Researcher: A phenylalanine on a loop stands out in this arginine-rich site on the N-terminal domain of a Haloarculaceae resolvase.

The target is: MSHNRRIAVYLRRPVADGTERRQTSVLGRADTLRQQRLVDEVVVTYWNRLSTGVDPRETSEIEAMEQWATDSGCSLVPAFDRHDRHSAFTGEDSVVTLPVACVAYWEDDDLLGVYPHAGPCGHCTVADGLDRIEAALLSGEPLTLAKG

The starting 78-residue minibinder is: SPLTAEEREEADDERYARQYLAILDRVDALMEAGAPTEAKFRLLRQAEALAEEAGSGPLARLIQKYARAIERQEREQQ

Predicted structure:
């Protein structure tokens, strides 16, 4: 039975041209890890700048990331920022701001890292996250959050 | 490290979210007050313009949810 190592890449559209180039770089970095067989798959999802809870799959994925952050002593703010409200007429409404790029690393059904985030040692970018994933996989050591 | 283009876009996102939610709170207030339907839709058109400026399909879909709620309220009052 294989252990499936997956990098989920989330990219915001639309974005400015300079930002699009950086998104392409993130994809290239992730694909290099797949080509080197350090990860088994790279899955790309496009999202808008804001999530309103109308897509249950997107909502579930964002909630999993928030749970990962809580469990790990990290914060997804300010890249993800949730604004909840209640309406007597439409029910619960929520708006979550979404980052330009996000990487989530999975082994099978275990979410092991979300980037970017603010951790105990400061801000961890998507690029930092890809570096950490690569280093852990090359060394055979478990992914850890606090190594700078 | 200096503020990146990504960080600037994320600050704009926060502004859009706050402005959008404030408009919806005002729509709720008009619905609670039984204000004219035209006044409610005028505010929704402001939210729609904001969603277009932000390029956000999810915001546009939520606006449609609100338009339906306003229409339901009008039918129940008439």
């Amino acid at each position: 039975m294989s252990h499936n190592r997956r990098i989920a890449v989330y990219l915001r559209r639309p974005v400015a041209d300079g930002t699009e180039r950086r998104q392409t770089s993130v994809l290239g970095r992730a694909d290099t890890l797949r080509q080197q067989r350090l990860v088994d798959e790279v899955v790309v999802t496009y999202w808008n700048r804001l999530s309103t809870g109308v897509d249950p799959r997107e909502t579930s994925e964002i909630e999993a990331m928030e749970q990962w952050a809580t469990d790990s002593g990290c914060s997804l703010v300010p890249a993800f920022d949730r604004h909840d409200r209640h309406s007597a007429f439409t029910g619960e409404d929520s708006v979550v701001t979404l980052p330009v790029a996000c990487v989530a690393y999975w082994e099978d059904d275990d979410l092991l890292g979300v980037y970017p985030h603010a951790g105990p040692c400061g801000h961890c970018t998507v690029a930092d996250g890809l570096d950490r994933i690569e280093a852990a996989l090359l060394s055979g050591e478990p992914l850890t959050l606090a190594k700078g | 490290s200096p503020l990146t283009a990504e960080e600037r876009e994320e600050a704009d996102d926060e502004r859009y979210a706050r402005q959008y939610l404030a408009i919806l709170d005002r729509v709720d207030a008009l619905m609670e007050a039984g204000a004219p339907t035209e006044a409610k839709f005028r505010l929704l058109r402001q939210a729609e313009a904001l969603a277009e400026e932000a390029g956000s399909g999810p915001l546009a879909r939520l606006i449609q949810k609100y338009a339906r709620a306003i229409e339901r309220q009008e039918r129940e009052q008439q």

Modeller: All structures and binding effects here are computed, not measured. Helices 1 and 3 of the binder form the starting interface.

Researcher: How does a variant with Y16K and P58S bind compared with the start?

Modeller: Y16 rests against target R49, and P58 against target T52. Predicted binding is tighter, so this becomes the working design. S58 hydrogen-bonds to the T52 backbone, and although K16 puts a like charge near R49, binder D12 gains a salt bridge to that arginine. Either mutation could be responsible.

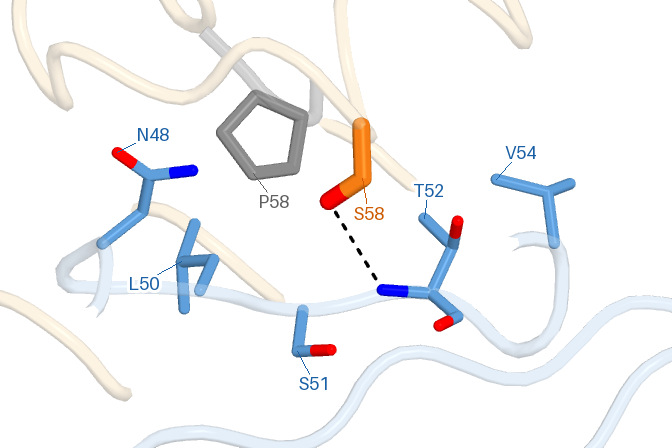
P58S near target L50 and T52, with the old side chain gray, the new one orange and target residues blue. Each close-up shows one of several predicted models, with close polar atoms joined by dashes; the text counts only contacts that most of the models share.

Researcher: Were the working design to carry M31A and Y66E, how would it fare?

Modeller: M31 touches target F89, the loop phenylalanine, and Y66 hydrogen-bonds to target R85 and S87. It is predicted to fare far worse. No reliable pose emerges, so blaming lost packing around that loop is only an inference.

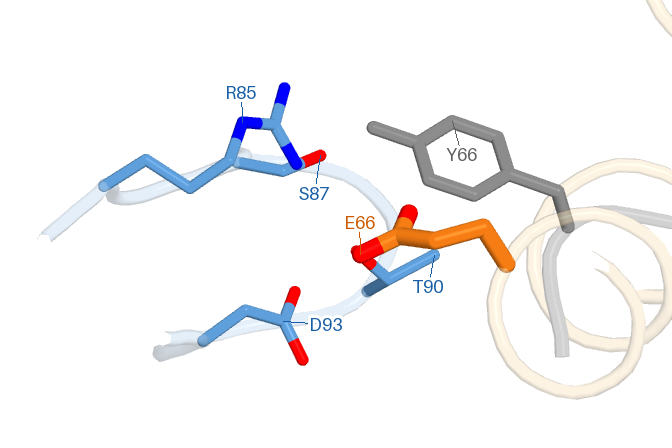
Y66E laid onto the earlier design's pose, beside target R85, S87 and T90.

Researcher: What impact do E32L and K65S have?

Modeller: E32 touches target F89, while K65 bonds to target D93 and the T90 backbone. Predicted binding strength decreases. L32 still meets F89, but S65 hardly reaches T90, suggesting that lysine's length and charge matter.

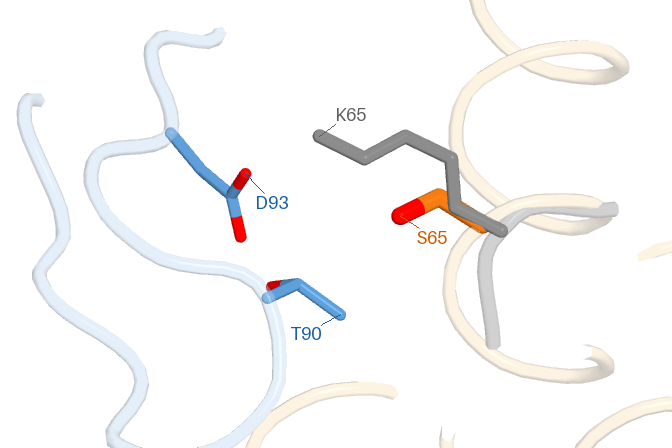
K65S beside target T90 and D93.

Researcher: Any penalty or bonus from E14R and L21V?

Modeller: E14 hydrogen-bonds to target H83 but sits near the acidic D81; L21 lies against target H83, R85 and V95. A large bonus is predicted, and both mutations carry forward. R14 lies against D81 and bonds to the target's P78 backbone, while V21 keeps leucine's partners. Relieved charge repulsion is a plausible cause, though neither mutation is isolated.

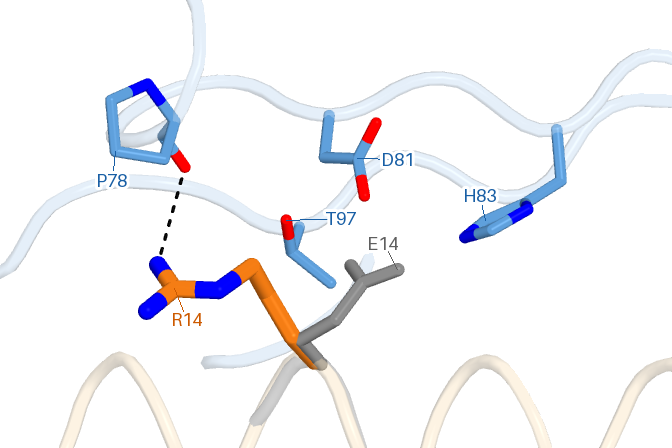
E14R among target P78, D81, H83 and T97.

Researcher: In what direction, if any, would D13A and M31Y move binding?

Modeller: D13 forms salt bridges with target R12 and R49, and M31 touches target F89. Predicted binding moves sharply downward. Y31 retains the F89 contact, but A13 bonds to neither arginine, which seems the likelier cost.

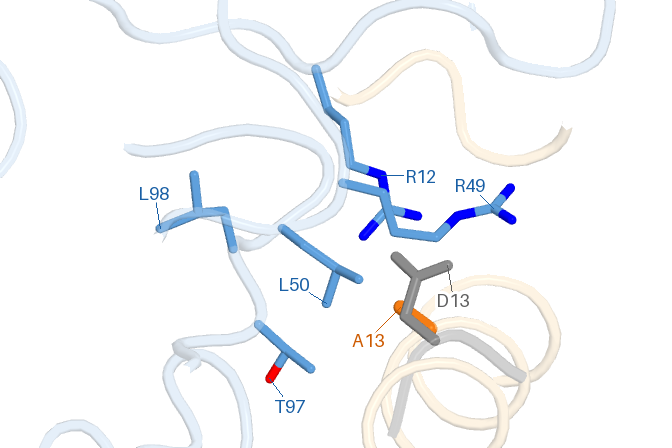
D13A beside target R12 and R49.

Researcher: Do A5Y and Y66F strengthen or weaken the complex?

Modeller: A5 grazes target R22, and Y66 bonds to target R85 and S87. They weaken the modelled complex. Y5 reaches target G18, and F66 rests on target T90 without the hydrogen bonds, suggesting that the tyrosine hydroxyl contributes.

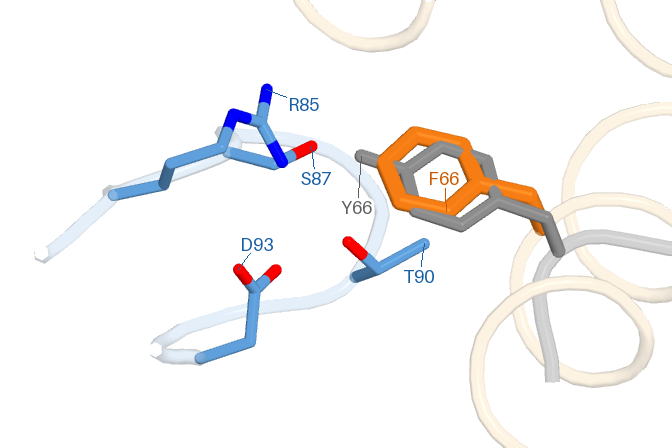
Y66F near target R85, S87 and T90.

Researcher: How does a variant with D13A and Y66M bind?

Modeller: D13 pairs with target R12 and R49, and Y66 with target R85 and S87. Predicted binding is far weaker than the working design's. Both replacements keep some packing but lose those polar bonds, which packing apparently cannot replace.

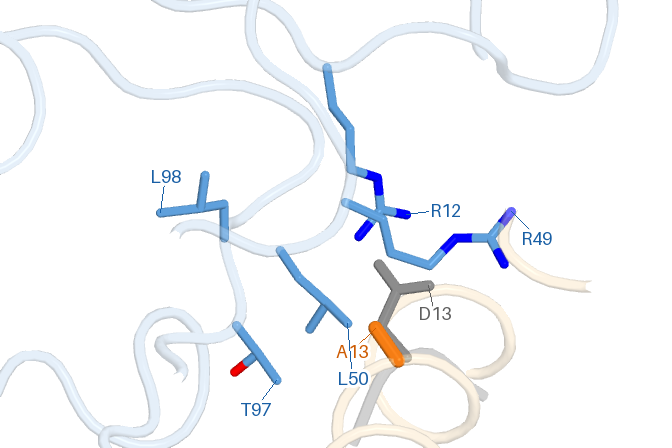
D13A near target R12, R49 and T97.

Researcher: How would the binder fare with D13S and Y66M?

Modeller: The same original contacts are at stake. It is expected to fare worse than the working design, though less severely than the previous variant. Only position 13 differs between those two variants, so serine's hydrogen bond to target R12 probably softens the loss.

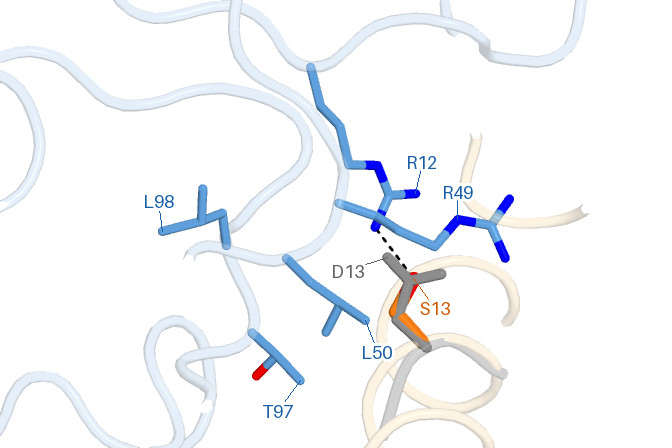
D13S beside target R12 and R49.

Researcher: What is the impact of E10N and S58A?

Modeller: E10 touches target P99 and bonds to the V100 backbone; S58 bonds to the target's T52 backbone. Computed binding strength decreases. N10 bonds to target R12 instead, and A58 merely rests on T52. Losing either backbone bond could explain it.

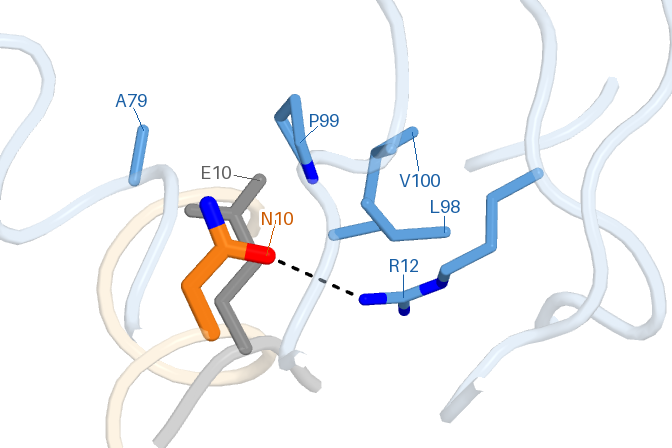
E10N near target R12, P99 and V100.

Researcher: Any penalty or bonus from D13I and D28K?

Modeller: D13 bridges target R12 and R49, while D28 bonds to target R85 and S87. A large penalty is predicted. I13 offers only packing, and K28 bonds to the target's H86 backbone. Putting a hydrophobic group and a positive charge beside arginines is probably unfavorable.

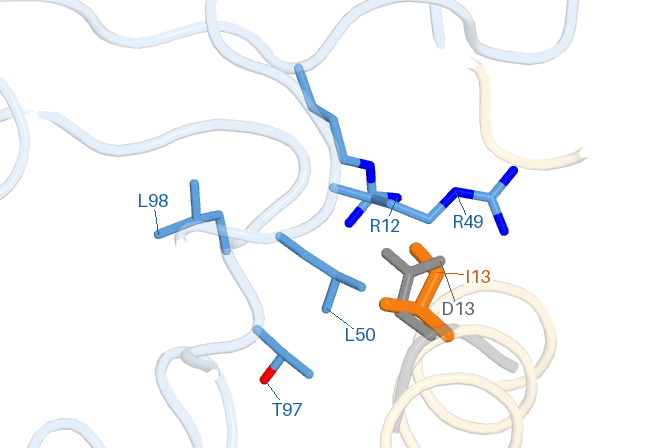
D13I beside target R12, R49 and T97.

Researcher: Which way, if any, would A17I and A54R move binding?

Modeller: A17 lightly brushes target L50, H83, V95 and T97, and A54, on helix 2, touches L50. The prediction moves downward. I17 settles against L50 and T97, but R54 approaches target R49, where repulsion may outweigh any added packing.

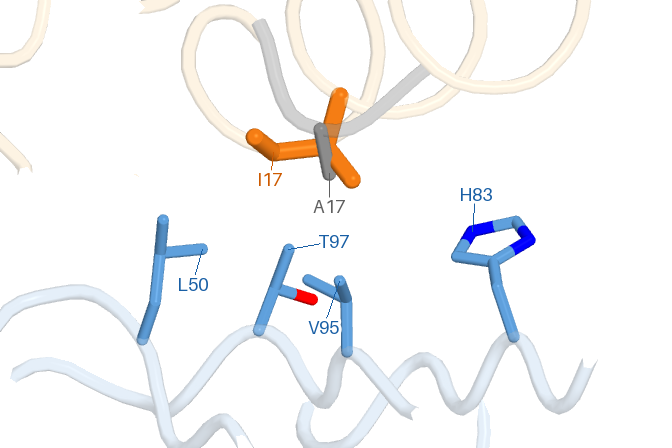
A17I among target L50, H83, V95 and T97.

Researcher: Do D13W and A69V strengthen or weaken the complex?

Modeller: D13 holds the two target arginines, and A69 touches target F89. They are predicted to weaken it. W13 lies on target R49 and L50, while V69 scarcely meets F89. New salt bridges from binder E9 and E10 may partly offset those lost.

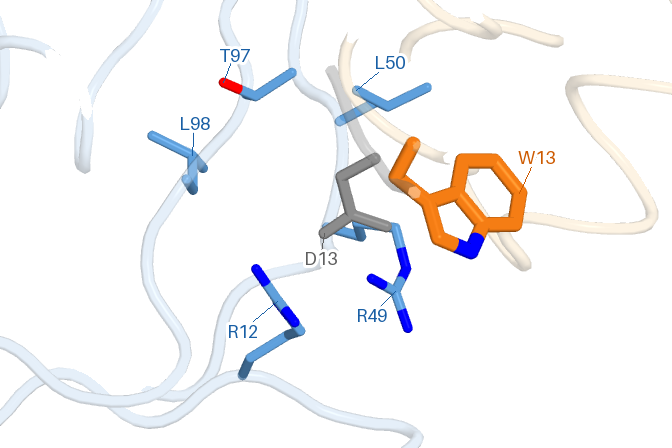
D13W near target R12, R49 and L50.

Researcher: How does a variant with D13N and D28T compare?

Modeller: Those aspartates form salt bridges with target R12, R49 and R85. It is predicted to bind about as the working design does, and is not kept. N13 hydrogen-bonds to the R49 backbone, binder E10 picks up R12, and T28 makes little contact. Neither charge appears essential when other polar bonds compensate.

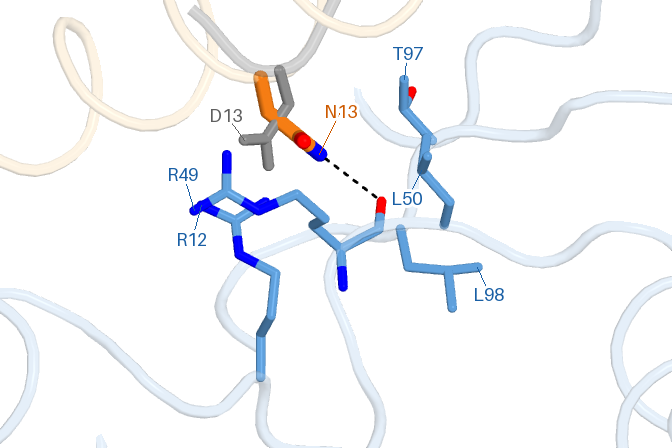
D13N beside target R12, R49 and T97.

Researcher: Were the binder to carry A54M and L62M, how would it fare?

Modeller: A54 touches target L50, and L62 touches target D93. It is expected to fare better, and both mutations join the working design. M54 only skims target R49 and L50, and M62 stays on D93, so their own contacts don't explain the gain. New hydrogen bonds from binder E53 to R49 and binder S58 to target T52 may contribute.

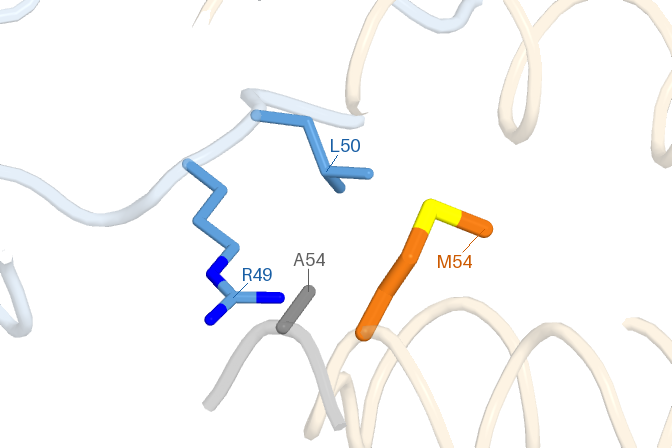
A54M beside target R49 and L50.

Researcher: What impact do E9I and D28E have?

Modeller: E9 bonds to target R12, A16 and T19, and D28 to target R85 and S87. Predicted binding strength is essentially unaffected, so the working design stays. I9 lies against target R12 and V100, while E28 keeps S87 and reaches target A88 and F89. These contacts may balance the lost salt bridges.

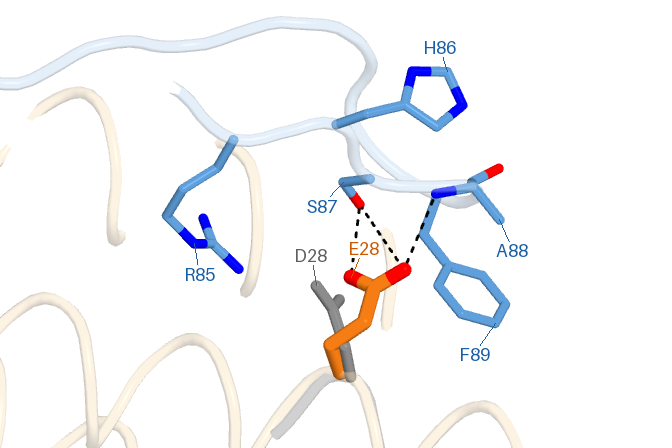
D28E near target R85, S87, A88 and F89.

Researcher: Any penalty or bonus from M54Q and L59M?

Modeller: M54 skims target R49 and L50, and L59 rests on L50. A penalty is predicted. Both new side chains touch L50, so the contacts offer no clear reason.

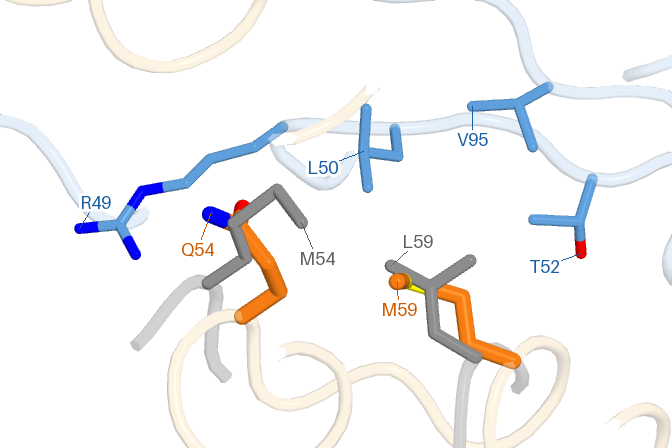
L59M and M54Q near target R49, L50, T52 and V95.

Researcher: Which design is best overall?

Modeller: The one carrying Y16K, P58S, E14R, L21V, A54M and L62M, which has a confidently modelled interface and is predicted to bind far better than the start.

Its sequence is: SPLTAEEREEADDRRKARQYVAILDRVDALMEAGAPTEAKFRLLRQAEALAEEMGSGSLARMIQKYARAIERQEREQQ

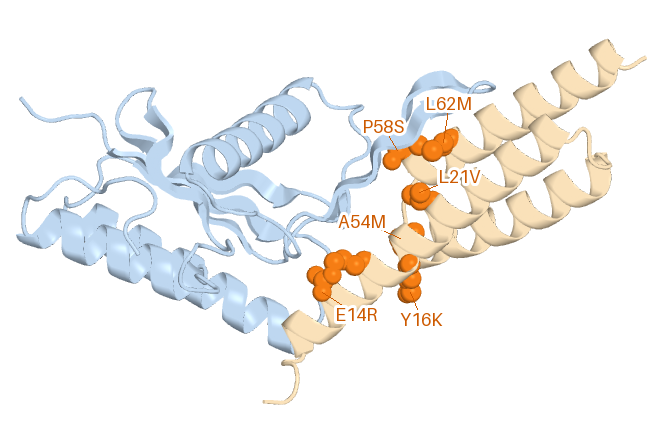
The whole final complex, with the target pale blue, the binder pale orange and side chains that differ from the start as orange spheres.

Researcher: What does this target want from a binder?

Modeller: The mutations come in pairs, so most single-position preferences are inferences. On helix 1, the predictions favor aspartate or asparagine at 13, bonding to the target's R12 and R49 region. They favor arginine at 14, near target D81, together with valine at 21 against target H83, R85 and V95. Methionine at 31 and alanine at 69 flank target F89, while positions 9 and 28 appear more tolerant.

On helix 3, they favor serine at 58 for target T52, lysine at 65 to reach target T90, and tyrosine at 66 to bond with target R85 and S87. Methionines at 54 and 62 do well together, with leucine kept at 59 against target L50.

The predictions argue against nonpolar residues at 13, a short side chain at 65, losing the hydroxyl at 66, and positive charges at 28 or 54, near the target's arginines.